The target was ribosome-binding factor A from Leptospira, a bacterial protein that helps the small ribosomal subunit mature. The site in question combined a helical surface with a neighboring beta strand and nearby loops.

Target sequence: MNPIRRRKIEAEAVRTVAMMILSGKVKDPRVHMVSVHRAEISEDGKNMKVFVTAICTDKKKIKVLSGLNSASGLFQATLSGKLGLRITPRMHFLWDEEYIQSLDESLRLTRKPTNTD

The starting binder was a 124-residue nanobody (VHH): QVQLVESGGGLVQAGDSLTLSCAASGRTSSILAFGWFRQHPGKEREFVASISWIGGNTYYADSVKGRFTISRDDVKNMVYLQMNSLKPEDTAVYYCAALALRRRGGYFSTLYYWGQGTQVTVSS

This is the structural model for those sequences.
Amino acid sequence: MNPIRRRKIEAEAVRTVAMMILSGKVKDPRVHMVSVHRAEISEDGKNMKVFVTAICTDKKKIKVLSGLNSASGLFQATLSGKLGLRITPRMHFLWDEEYIQSLDESLRLTRKPTNTD
Amino acid sequence: QVQLVESGGGLVQAGDSLTLSCAASGRTSSILAFGWFRQHPGKEREFVASISWIGGNTYYADSVKGRFTISRDDVKNMVYLQMNSLKPEDTAVYYCAALALRRRGGYFSTLYYWGQGTQVTVSS
Repeated sequence: MNPIRRRKIEAEAVRTVAMMILSGKVKDPRVHMVSVHRAEISEDGKNMKVFVTAICTDKKKIKVLSGLNSASGLFQATLSGKLGLRITPRMHFLWDEEYIQSLDESLRLTRKPTNTD
Repeated sequence: QVQLVESGGGLVQAGDSLTLSCAASGRTSSILAFGWFRQHPGKEREFVASISWIGGNTYYADSVKGRFTISRDDVKNMVYLQMNSLKPEDTAVYYCAALALRRRGGYFSTLYYWGQGTQVTVSS
């Protein structure tokens, strides 16, 4: 898969998942306030990892992932429809452990990230 | 950059009501949802309530359902938490949170912004 197409699919996956959760399309209450950080599609386009976090206890972490993975078919169908994908990638939701580590480093007072947001 | 400022905390008695307010400023157009979280003494921060920007859907923790109501004023960029029938176990620092959309190096992601917190103490 060429790099431009890969990045387009990954960016749209993040937007689709985040917006579907926020718009109430996913009825499972365990998935509210989930932060979607990035997606990584496999080279063959058949699989996608979607990295997320939420502020919750470790017990609720498991339930959040279960809720997201249970809704994966809905996310996949919506993404495939938006992009006209020939092969719909299977989504697998994972905690973004790297983001949690970097959160301590992004003390806003010392890092002043004037990003495009 | 989103700044959040909570207000309305204080000391009340069991059975009383309080309304917390959260004022958002900065790049508020990037906000996808607001939430209230709380931290009990010696414990981790826990979810209380949230309201999505699109659709206005609300969600509540089981421990507050029926007693607390989250609402928003889109024009003023304010979020409110009406807390009724307060109990001593509601004693905590309450934090306003915003989940915002962010572009970073060709990615879209979401992230939380946090206020400084406001103390709510409920005596019996």

Residues are numbered sequentially along each chain, without an antibody scheme. All structures and binding effects here were computed, and none was measured. Each candidate was made from the best design so far, called the working design, beginning with a nanobody that could not be placed reliably on the target.

## Candidate 1: A33->Y

The binder's A33, in CDR1, had no assignable contacts because the starting complex was uncertain. Compared with the working design, A33->Y was predicted to reduce affinity and was dropped. The tyrosine variant could not be placed reliably either, so no contact explained the loss.

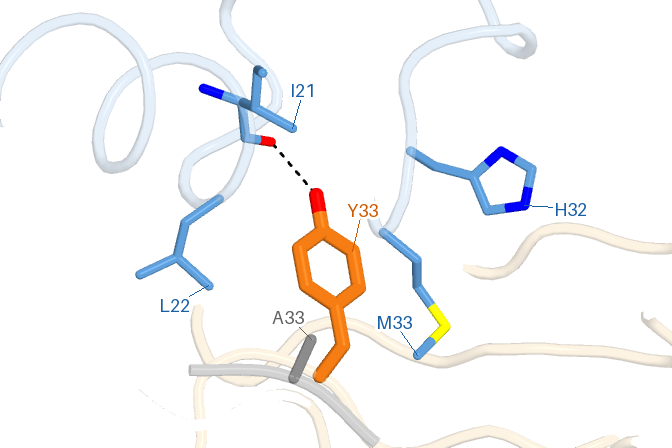
A33->Y near target I21, L22, H32 and M33, with the old side chain gray, the new one orange and target residues blue. Only one of the repeated predictions is pictured each time, with dashes for its possible hydrogen bonds; the description keeps to bonds found in a majority of the models.

## Candidate 2: S50->I

The partners of the binder's S50, in CDR2, were likewise unknown. In the prediction, S50->I seemed unfavorable to binding, so serine stayed. The complex remained uncertain, leaving no structural account of why a larger, nonpolar side chain did worse.

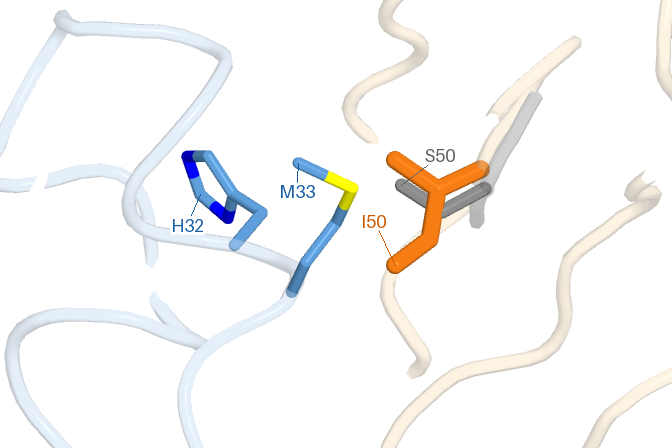
S50->I beside target H32 and M33.

## Candidate 3: T110->V

This mutation swapped a hydroxyl for a methyl at CDR3 residue T110, whose contacts were also undefined. With T110->V adopted, the target was expected to be held far more tightly, and this became the working design.

The nanobody now had a defined placement. V110 rested against target A18, while its backbone hydrogen-bonded to target S35 and to the backbone of V36. Valine probably suited the nonpolar surface better than threonine, while keeping the branched shape that favors an extended backbone beside a strand.

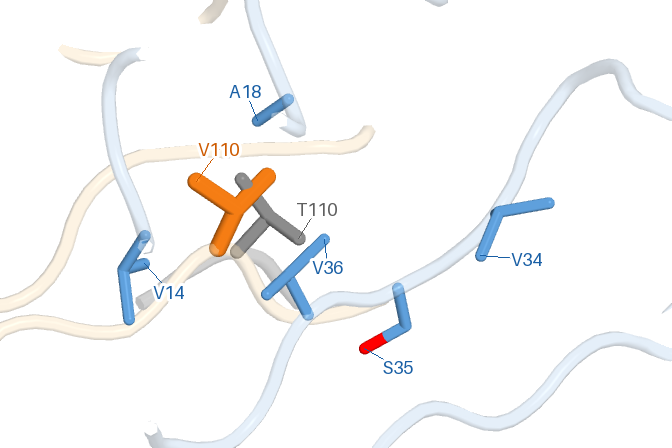
T110->V among target V14, A18, V34, S35 and V36.

## Candidate 4: L32->G and L111->V

In CDR1, L32 leaned on target L22, and in CDR3, L111 lay against target H37. Here L32->G with L111->V lowered predicted binding, and both leucines were kept.

G32 only grazed target L22, and V111 only grazed target S35 and Y99. The binder shifted, losing S52's packing on target L22 and the hydrogen bonds from N57 and S109 to the target backbone. Removing nonpolar bulk may have loosened the fit, though neither mutation was tested alone.

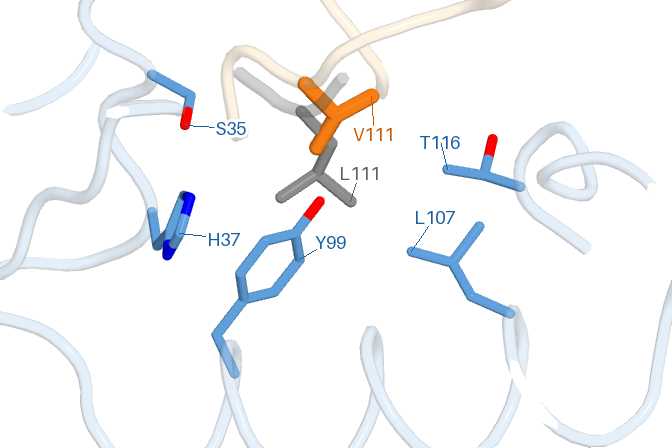
L111->V with target S35, H37, Y99, L107 and T116.

## Candidate 5: Y107->T

Y107, in CDR3, had no consistent partner on the target. The Y107->T variant was predicted to keep roughly the same affinity and was not carried forward. Threonine just brushed target H37 and R38, suggesting that neither side chain contributed much in this design.

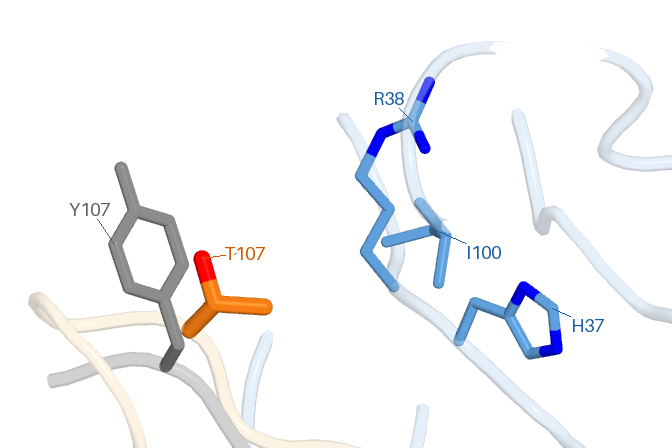
Y107->T near target H37, R38 and I100.

## Candidate 6: Y112->H

Y112, in CDR3, nestled against target M33, S35, A54 and I55 and hydrogen-bonded to the M33 backbone. Relative to the working design, Y112->H made the nanobody a far poorer predicted binder and was rejected. The variant had no reliable placement. Histidine's smaller, more polar ring probably could not reproduce tyrosine's packing.

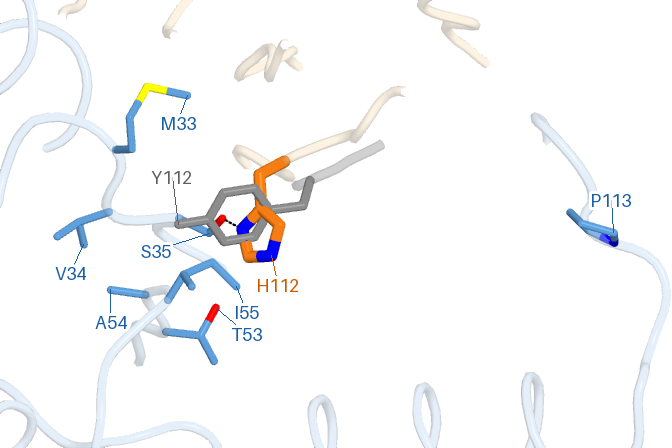
Y112->H among target M33, S35, A54 and I55.

## Candidate 7: Y112->R

Y112->R replaced the same ring, seated between target M33 and I55, with a flexible, charged side chain. It was predicted to reduce affinity sharply, and tyrosine stayed.

Arginine retained the bond to the target's M33 backbone, added one to S35 and still touched A54 and I55. However, it no longer packed against M33, and binder L99 and V110 lost their contacts with target S35. Hydrogen bonding apparently could not substitute for the fit of the ring.

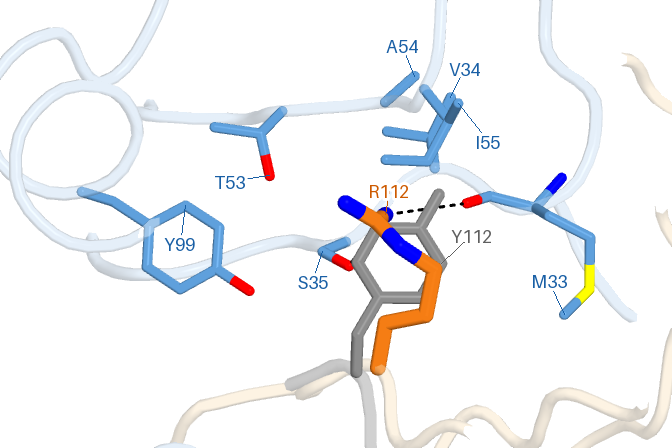
Y112->R with target M33, S35, A54 and I55.

## Candidate 8: Y112->D and Y113->N

This pair removed the CDR3 tyrosine covering target M33, S35, A54 and I55, along with its neighbor Y113, which made no lasting contact. Together, Y112->D and Y113->N seemed highly unfavorable to modelled binding and were discarded. No dependable complex emerged. Losing Y112 was a plausible cause given the earlier substitutions, but the share due to Y113->N was unknown.

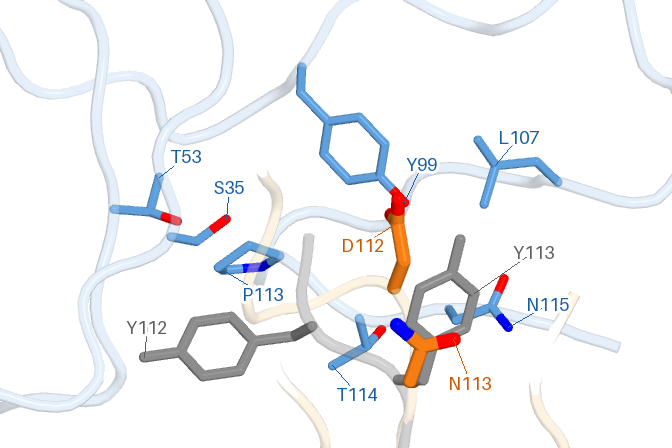
Y112->D and Y113->N, laid onto the earlier design's pose, near target S35, T53, Y99 and N115.

## Candidate 9: F34->W and S109->T

F34, in CDR1, lightly touched target M33, while S109, in CDR3, sat against target H37 and hydrogen-bonded to its backbone. With F34->W and S109->T, the target was expected to be held far more weakly, so neither was kept. The binder's position became uncertain. Both replacements were larger, and crowding at either site could have been responsible.

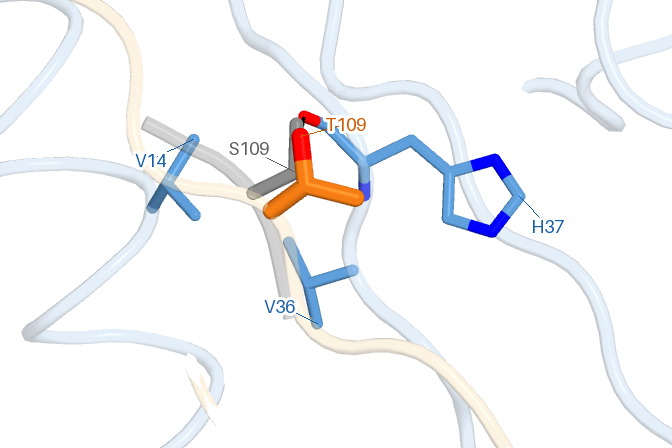
S109->T beside target V14, V36 and H37.

## Candidate 10: Y59->M and F108->I

Y59, in CDR2, skimmed target I21 and G24, and F108, in CDR3, covered A11, V14 and R15 on the target's helix. Here Y59->M with F108->I raised predicted binding, and both entered the working design.

M59 packed against target H32, whereas I108 retained only target A11. Binder N57 traded its hydrogen bond to the target's S23 backbone for packing on that residue. Flexible methionine may have reached a better partner than tyrosine did, but the gain could be credited only to the pair.

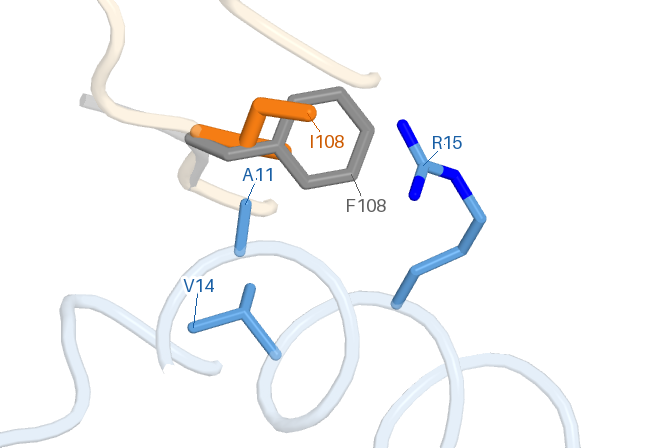
F108->I against target A11, V14 and R15.

## Candidate 11: N57->Q

N57, in CDR2, now rested on target S23. The N57->Q variant was predicted to bind about as well as the working design, which stayed unchanged. The longer amide hydrogen-bonded to the backbone of target G24, and binder I54 picked up target S23. These contacts seemed to amount to an even trade.

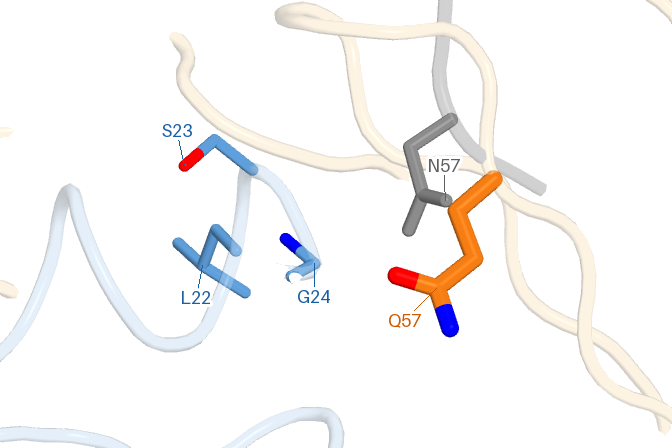
N57->Q near target L22, S23 and G24.

## Candidate 12: S109->W

S109->W put a bulky ring where the CDR3 serine touched target H37 and bonded to its backbone. Relative to the working design, it gave a much poorer predicted binder and was dropped. Tryptophan kept both interactions, so the contacts did not explain the loss. A need for a small residue was one possibility, compatible with candidate 9.

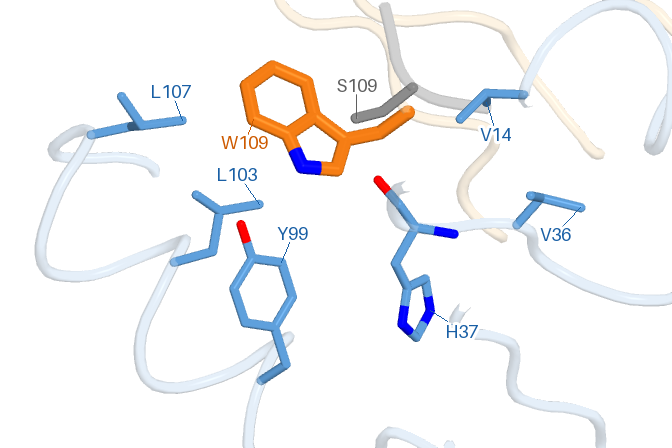
S109->W with target V14, V36, H37, Y99, L103 and L107.

## Candidate 13: L99->F and Y112->L

In CDR3, L99 touched target L22, M33 and S35, sharing the latter two with Y112. Compared with the working design, L99->F with Y112->L was predicted to reduce affinity greatly and was rejected.

F99 kept target L22 and M33, but L112 offered only a backbone hydrogen bond to target S35. Binder F37, S52 and V110 lost contacts with target I55, L22 and S35, respectively. New contacts from binder E44 to target C56 and T57 apparently could not compensate for the disrupted center of the interface.

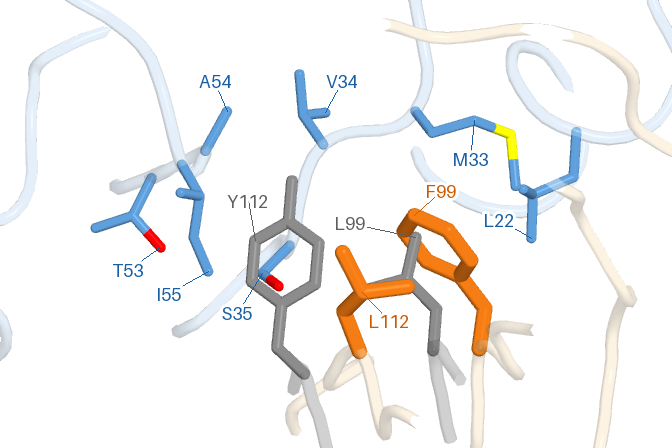
Y112->L and L99->F among target L22, M33, S35, A54 and I55.

## Candidate 14: A97->S and Y112->L

A97, in CDR3, made only glancing contact with target M33, which Y112 held through packing and a hydrogen bond. The combination of A97->S and Y112->L seemed unfavorable to computed binding and was not kept.

S97 still just grazed target M33. L112 again bonded through its backbone to target S35, while binder V110 lost its bond there. The missing tyrosine contacts were the likelier cause, although leucine was never tested alone.

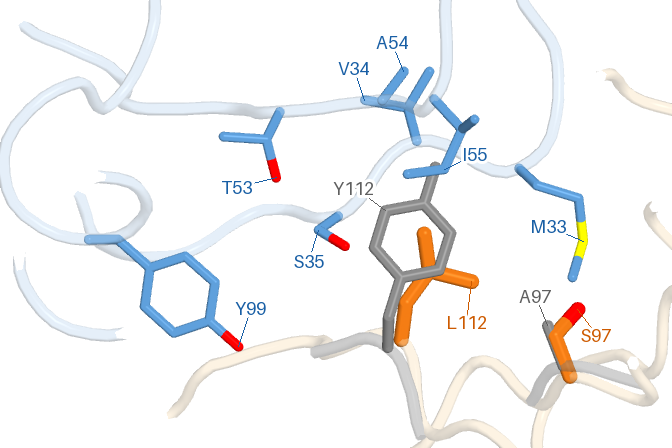
Y112->L and A97->S near target M33, S35, A54 and I55.

## Candidate 15: L32->I and Y107->W

In this working design, CDR1 residue L32 lay against target M19 and L22, and CDR3 residue Y107 against target R7. With L32->I and Y107->W, the target was expected to be held much more weakly, and the pair was discarded. The complex could no longer be modelled with confidence. Isoleucine's different branching, tryptophan's bulk or both may have spoiled the fit.

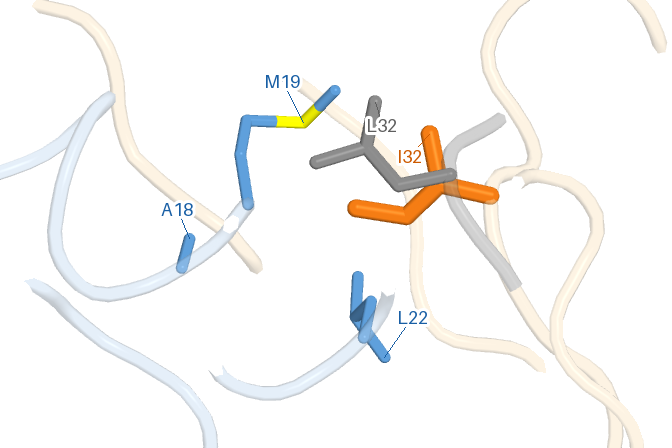
L32->I beside target A18, M19 and L22.

## Candidate 16: S52->R

S52, in CDR2, touched target L22 and hydrogen-bonded to its backbone. Here S52->R lowered predicted binding, so serine stayed. Arginine spread across target M19, L22 and S23 but lost the hydrogen bond. The wider contact probably did not repay that loss or the cost of bringing a charge near nonpolar side chains.

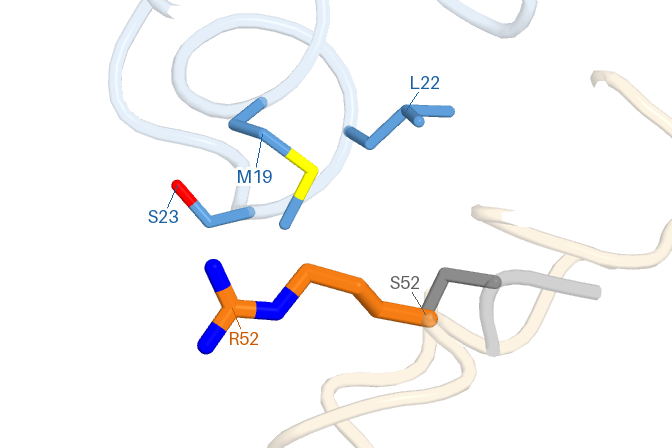
S52->R with target M19, L22 and S23.

## Candidate 17: Y107->I and I108->L

In CDR3, Y107 rested on target R7 and I108 on target A11. The variant with Y107->I and I108->L was predicted to gain affinity and became the working design.

I107 only brushed target R7, H37 and R38, while L108 reached target R15 as well as A11. Leucine may have fitted the helix better, but the two mutations were not separated.

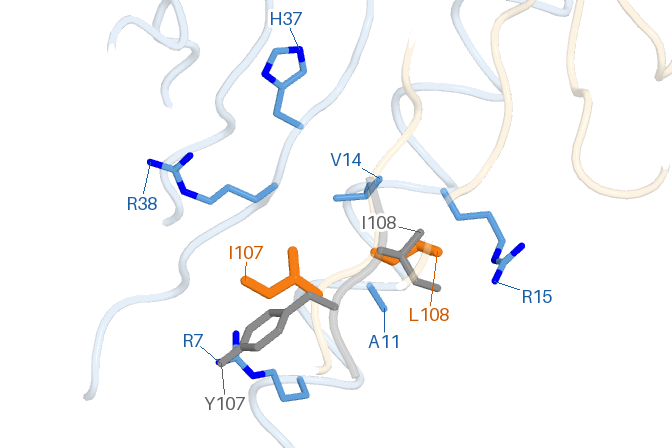
I108->L and Y107->I among target R7, A11, V14, R15, H37 and R38.

## The resulting design

The best design overall was candidate 17: QVQLVESGGGLVQAGDSLTLSCAASGRTSSILAFGWFRQHPGKEREFVASISWIGGNTMYADSVKGRFTISRDDVKNMVYLQMNSLKPEDTAVYYCAALALRRRGGILSVLYYWGQGTQVTVSS

It differed from the start by Y59->M, Y107->I, F108->L and T110->V. Its predicted binding was far better, and its interface was modelled with confidence.

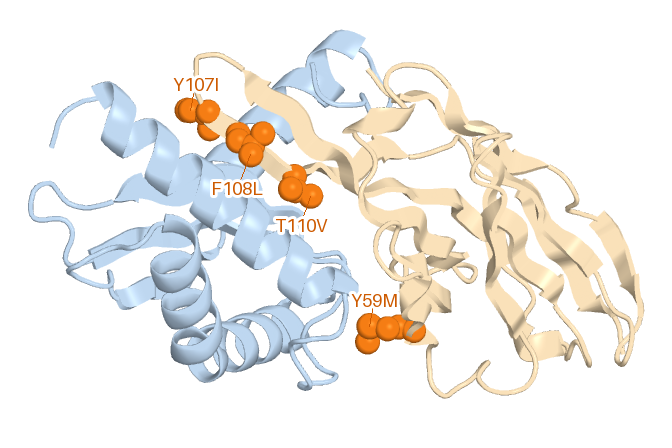
The whole final complex, with the target pale blue, the binder pale orange and side chains that differ from the start as orange spheres.

## What this target wanted

The predictions favored a CDR3 running along the target's S35 to H37 strand, secured by backbone hydrogen bonds. On the binder, that meant a compact nonpolar valine at 110, facing target A18, and tyrosine at 112, against target M33 and I55. Serine was preferred at 109. Paired mutations gave less direct support for leucine at 32, 108 and 111 and methionine at 59, while 107 did not appear to need a ring.

Around this core, the modelled binder covered target L22 and M33 with residues including A33, L99 and framework F37 and F47, and its small S52 bonded to the target's L22 backbone. The predictions argued against replacing binder Y112, adding bulk at 52 or 109, or shortening L32 and L111 together. Larger residues at binder positions 33 and 50 were also disfavored, though they were tried only in the uncertain starting design.